# Side chains at the interface of a minibinder and a FAT domain

The target was a focal adhesion kinase targeting (FAT) domain-containing protein.

Target sequence: MEPIPTARLDRTHDKVCDVTTSVVAVMLLFQGVQQAKIENYVDLVKKVGLELRTLLTSVDQLVPHFPPSTHREVEMADKVLSKDMAELVSALKLAERYSNTTLDNEYRKGMLSAAHILAMNAKNLLDVLDHVRIQHPHVKVYFSSSNRS

Starting binder: SIEELLEILTGMSPSAKERVLKHLIKDPELSDIFLSLFKLFLQSKNPDPEVYRLFRSALFEAVENL

The predicted pose of the binder on its target:
Amino acid sequence: MEPIPTARLDRTHDKVCDVTTSVVAVMLLFQGVQQAKIENYVDLVKKVGLELRTLLTSVDQLVPHFPPSTHREVEMADKVLSKDMAELVSALKLAERYSNTTLDNEYRKGMLSAAHILAMNAKNLLDVLDHVRIQHPHVKVYFSSSNRS
Amino acid sequence: SIEELLEILTGMSPSAKERVLKHLIKDPELSDIFLSLFKLFLQSKNPDPEVYRLFRSALFEAVENL
């Protein structure tokens, strides 16, 4: 069994799960509702973005406590998610602009594609964090006594 | 070109960078330029952490204003 993660690493892991769940909600809204109002997508994308901001802030605070050999992989996974979020925001804005046109469904599919990529890369970050936890059990010591945010 | 725009952006003061990036992401016609700049920046060998923070700040301000 893997080493026990610190409370901060566990909370960051939970934040990745929260982002993933919210992105899945976007994808399910598309599949399950013919007339879903664009406002419902805006609400969900905003929730994804606010959760992602919290997640990336948490990762930024954790990385200095990780062994230096892991920093590149974690930081790249972090930055890819930022880029994916920017793509999702842009896709949402296009879907809003064309929502009352014959292109409505096409731009909603663009949002779905962007959301799918973000979900895949959130899963990758989760795998990266699990890899750090497995290969570096002493990371728990860095977080348990002095860091509370 | 996107490369020329990134060079211009990186030469600006931090406050000017932030204002430009926030404008680009907010405007639907310019948001693809924001994305292209961000992608190119992330492909650089040693991306400046301060510039990355400005891209991310602009992104999440746009998220808050959705």

Nothing here was measured; every structure and outcome came from computational prediction.

## Helix 3 and the binder's C-terminal region

We began with asparagine in place of the binder's Pro28 and arginine in place of Leu35. This candidate was predicted to bind more weakly than the parent sequence, meaning the best design so far. Asn28 made a backbone hydrogen bond to target Arg97. Arg35 gave up leucine's contact with target Ala86 and paired with Glu87, while binder Lys39 lost that same partner. The new salt bridge may merely have displaced an old one.

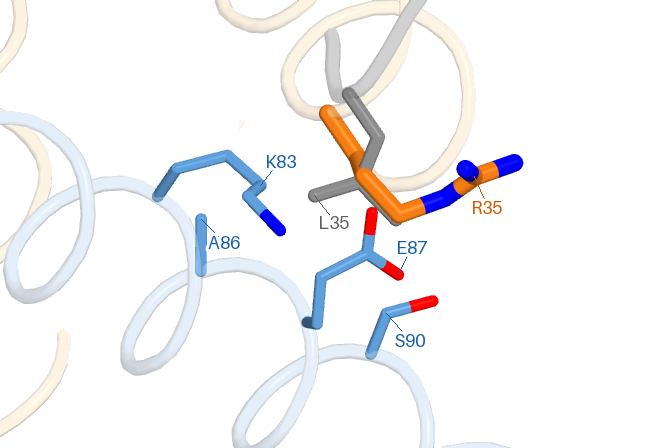
Arginine in place of Leu35 near target Ala86 and Glu87, with the old side chain gray, the new one orange and target residues blue. In every panel, a dashed line is a polar contact in that particular model; a bond that most other predictions lack is treated as absent in the text.

Arginine in place of binder Leu59 shifted predicted binding very unfavorably. Leucine had rested against target Ser82, Met85 and Ala86, and the candidate had no reliable pose. A charge probably suited this largely nonpolar patch poorly.

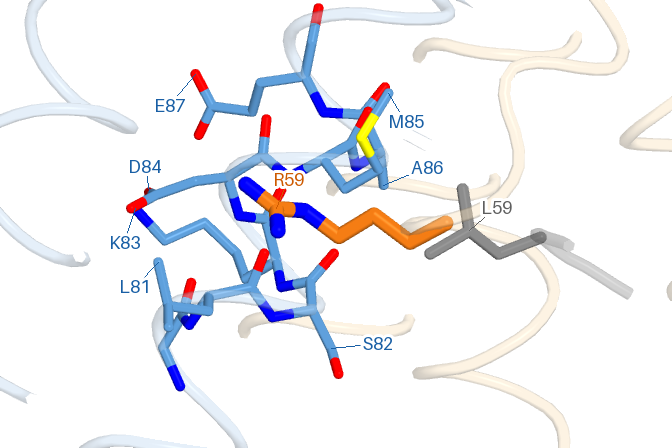
Arginine in place of Leu59, overlaid on the earlier pose, near target Ser82, Met85 and Ala86.

With histidine in place of binder Leu66, modelled binding was much weaker than that of the parent sequence. The terminal leucine had touched target Leu92 and Lys46, and its backbone had hydrogen-bonded to the lysine. Histidine bonded to target Glu96 instead, and binder Val63 and Glu64 also lost contacts, suggesting that the helix end had shifted.

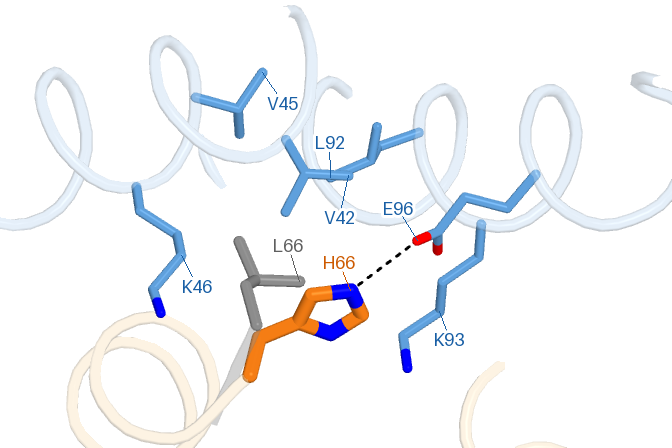
Histidine in place of Leu66 near target Lys46, Leu92 and Glu96.

Glutamate in place of the same Leu66 hurt predicted binding badly. An acid might seem a natural partner for target Lys46, but no convincing complex emerged. Both replacements hinted that this position needed a greasy side chain.

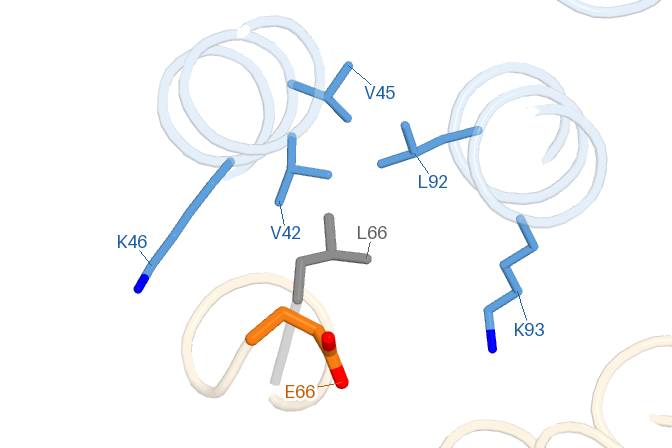
Glutamate in place of Leu66 near target Lys46 and Leu92.

Next came aspartate in place of binder Glu29 with tyrosine in place of Leu59, a form computed to perform far worse than the parent sequence. Its placement was uncertain. Glu29 had only grazed target Arg97, so a bulky tyrosine against Met85 and Ala86 seemed the likelier culprit, though neither change was tested alone.

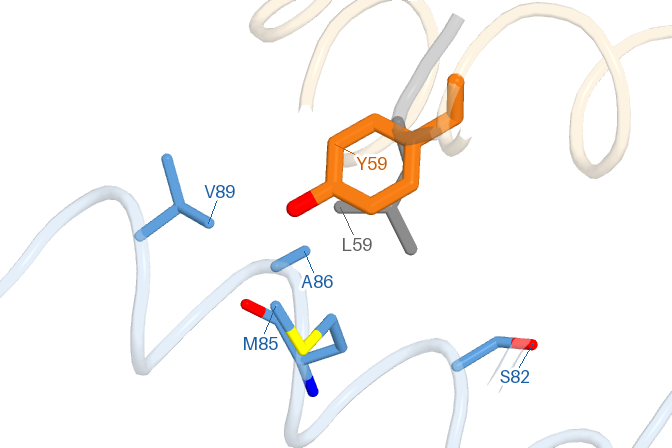
Tyrosine in place of Leu59 near target Ser82, Met85 and Ala86.

## Around target Lys93, Asp78 and Lys79

When glutamine was introduced in place of binder Ser31, the predicted complex was tighter. Serine had hydrogen-bonded to target Ser90; the longer glutamine reached Lys93. Binder Pro28 gained a backbone bond to that lysine, and Asp32 formed salt bridges with target Lys93 and Arg97. This polar network apparently outweighed lost packing against target Lys83 and Glu87, and Gln31 was carried forward.

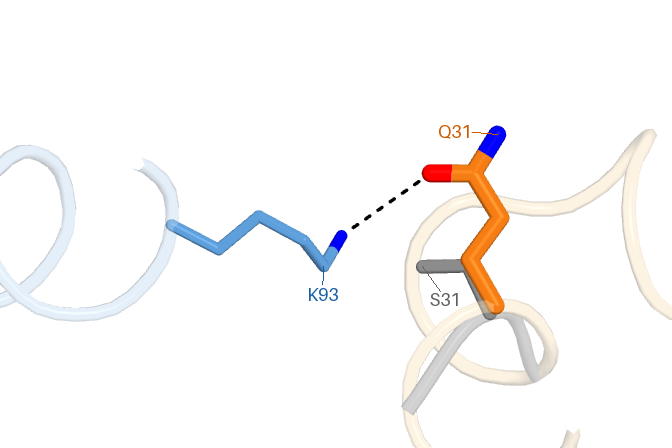
Glutamine in place of Ser31 near target Lys93, with the old binder overlaid on the new pose.

Versus this new parent sequence, the candidate with isoleucine in place of binder Arg56 was predicted to be much the weaker binder. Arginine had lain against target Leu56 while forming salt bridges with Asp60 and Asp78. Isoleucine could offer those acids no charge, which may explain why no dependable pose was found.

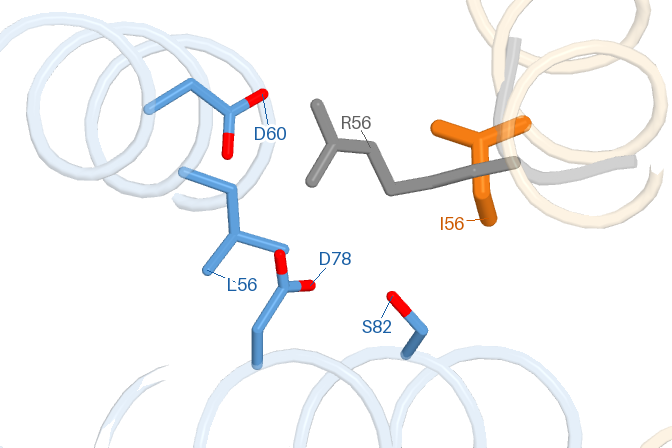
Isoleucine in place of Arg56, overlaid on the earlier pose, near target Leu56, Asp60 and Asp78.

Aspartate in place of binder Pro28, together with isoleucine in place of Val63, shifted modelled binding favorably. Asp28 kept the backbone bond to target Lys93 and added a salt bridge to it. Valine had touched target Met85, while the larger isoleucine also reached Gly49 and Val89. Binder Phe38 lost contact with target Ala86. Either change could have supplied the gain, and both were kept.

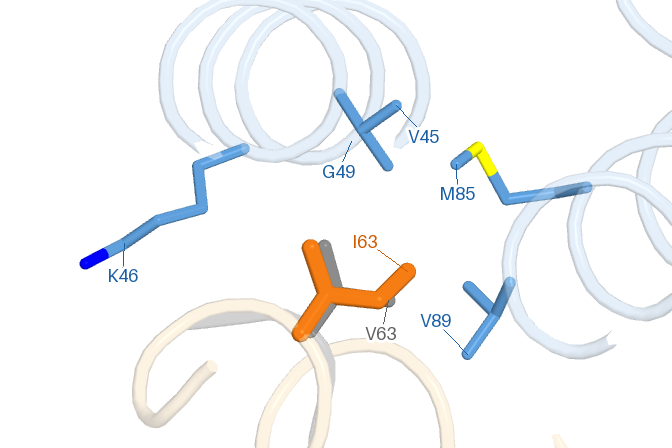
Isoleucine in place of Val63 near target Gly49, Met85 and Val89.

For isoleucine in place of binder Lys39 with asparagine in place of Pro49, predicted binding was stronger than that of the parent sequence. Ile39 retained packing on target Ala86 and Glu87 but gave up lysine's salt bridge to Glu87 and hydrogen bond to Ser90. Where proline had made no lasting contact, Asn49 hydrogen-bonded to target Lys79. Binder Pro47 traded packing for a backbone bond to that lysine, while Leu42 and Gln43 reached target Ser82 and Lys83, respectively. The pair was carried forward, with the credit undivided.

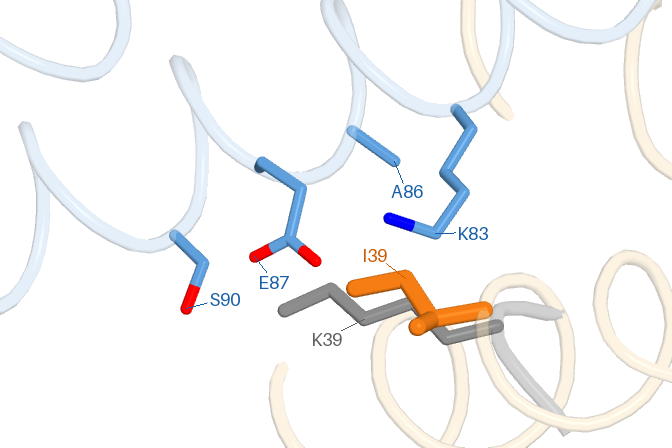
Isoleucine in place of Lys39 near target Ala86, Glu87 and Ser90.

## The central patch and its surroundings

We then evaluated asparagine in place of binder Gln43 with histidine in place of Phe60, which severely hurt predicted binding. Glutamine had touched target Lys83, and phenylalanine had covered Gly49, Leu52, Arg53 and Leu56. No trustworthy pose remained. Losing that broad hydrophobic ring was a plausible cause, although shortening Gln43 may have contributed.

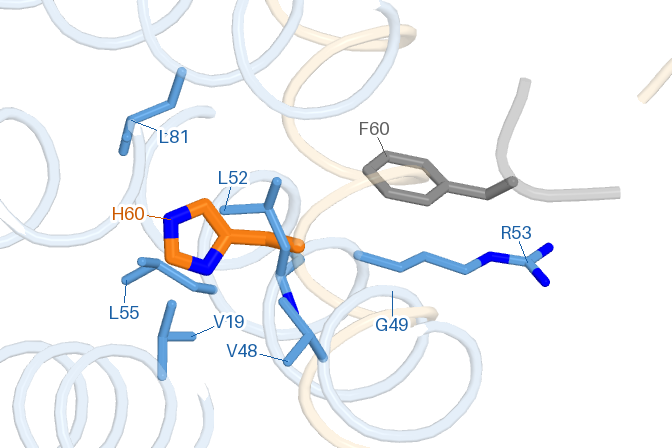
Histidine in place of Phe60, overlaid on the earlier pose, near target Gly49, Leu52 and Arg53.

The form with leucine in place of binder Asp32 was expected to perform far worse than the parent sequence. It could not be placed reliably. Leucine is similar in shape to aspartate but uncharged, so the salt bridges to target Lys93 and Arg97 were probably what mattered.

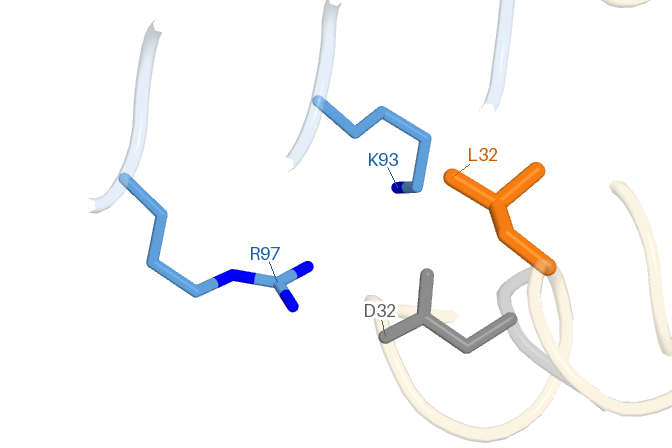
Leucine in place of Asp32, overlaid on the earlier pose, near target Lys93 and Arg97.

With phenylalanine in place of binder Arg53 and valine in place of Ile63, the complex was predicted to be about as tight as before. Packing on target Asp60 replaced arginine's salt bridge, and valine kept only Met85 of isoleucine's partners. Binder Gln43 and Pro47 also lost contacts. These losses did not explain the even result, though both positions seemed to allow some latitude. The parent sequence stayed.

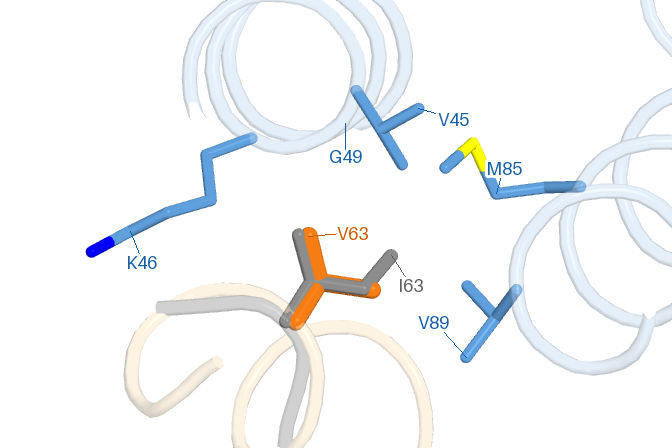
Valine in place of Ile63 near target Gly49, Met85 and Val89.

Versus the parent sequence, the candidate with isoleucine in place of binder Leu9 was predicted to be a roughly equal binder. Neither side chain, in helix 1, engaged the target consistently, and the change was not kept.

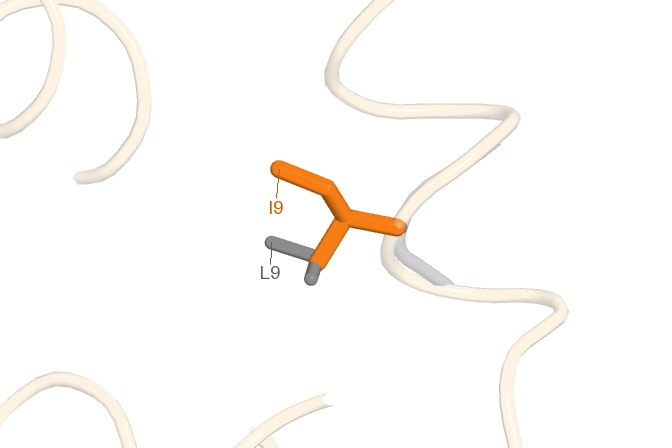
Isoleucine in place of Leu9, with no target residue close enough to draw.

Leucine in place of binder Asp32, now with isoleucine in place of Leu59, shifted computed binding very unfavorably. The pose was again uncertain. Removing the acid facing target Lys93 and Arg97 had been damaging alone, so we learned little about isoleucine against Met85 and Ala86.

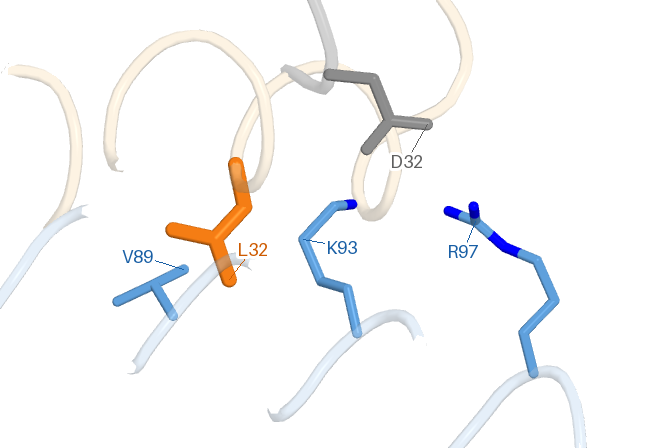
Leucine in place of Asp32, overlaid on the earlier pose, near target Val89, Lys93 and Arg97.

## The facing sides of helices 3 and 4

With isoleucine in place of binder Phe60, modelled binding was far weaker than that of the parent sequence. Isoleucine touched target Arg53 but missed Gly49, Leu52 and Leu56. Elsewhere, binder Asp28 lost a salt bridge to target Arg97, and Leu42 left target Ser82. Hydrophobicity alone was apparently insufficient without the ring's size and shape.

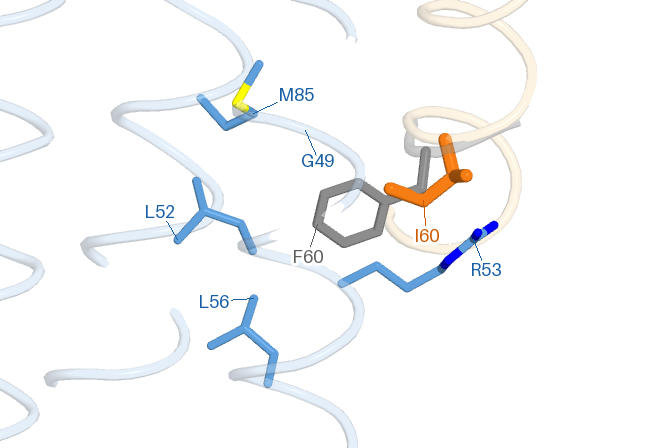
Isoleucine in place of Phe60 near target Gly49, Leu52, Arg53 and Leu56.

Arginine in place of binder Leu42, combined with leucine in place of binder Arg53, greatly hurt predicted binding. Arg42 bonded to the backbone of target Lys79 but lost Ser82, and it brought positive charge beside Lys79 and Lys83. Leu53 only brushed target Asp60, its former salt-bridge partner. Binder Asp28, Gln43 and Pro47 lost contacts too, although Phe38 regained target Ala86. Since an earlier candidate had tolerated losing the binder's Arg53, repulsion at position 42 was the likelier, though unproven, explanation.

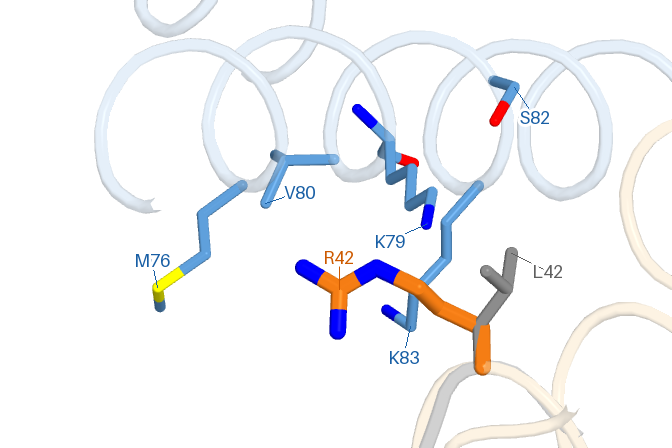
Arginine in place of Leu42 near target Lys79, Ser82 and Lys83.

The form with valine in place of binder Ile39 and histidine in place of Phe60 was predicted to perform far worse than the parent sequence. The shorter valine scarcely reached target Ala86 and Glu87. Histidine touched target Arg53 and bonded to the Gly49 backbone but lost Leu52 and Leu56, while binder Asp28 lost its bridge to target Arg97. The changes could not be separated, but the result fitted the other replacements of Phe60.

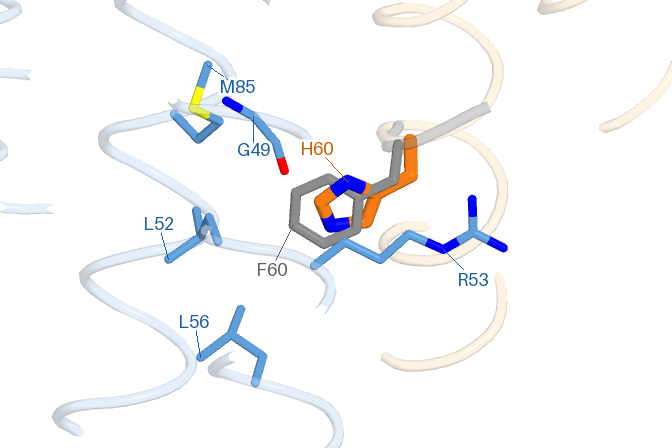
Histidine in place of Phe60 near target Gly49, Leu52, Arg53 and Leu56.

## The whole interface

The best design carried Asp28, Gln31, Ile39, Asn49 and Ile63. It was predicted to bind far better than the starting binder, with a confidently modelled interface.

Final binder: SIEELLEILTGMSPSAKERVLKHLIKDDELQDIFLSLFILFLQSKNPDNEVYRLFRSALFEAIENL

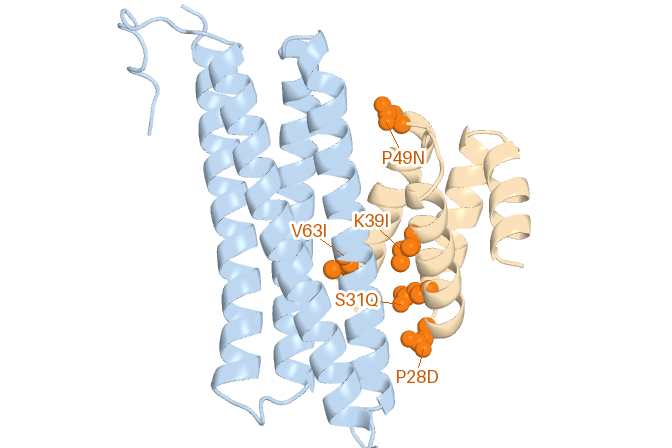
The final complex, with the target pale blue, the binder pale orange and side chains that differ from the start as orange spheres.

For this target, the predictions favored a hydrophobic center: binder Phe60 over target Gly49, Leu52, Arg53 and Leu56, Leu59 against Met85 and Ala86, and Leu66 beside Lys46. Along helix 3, they favored nonpolar side chains at 35, 39 and 42, on the evidence of paired changes. Position 63 appeared to accept valine or isoleucine.

Around that center, they favored complementary polar groups: binder Asp28, Gln31 and Asp32 at the target's basic Lys93 and Arg97 patch, Asn49 toward Lys79, and Arg56 at Asp60 and Asp78. Binder Tyr52 hydrogen-bonded to target Asp78 and Ser82 but was never varied. The predictions argued against removing the charge at binder positions 32 or 56, putting polar or charged side chains at 59 or 66, shrinking the side chain at 60 and, less certainly, placing arginine at 35 or 42.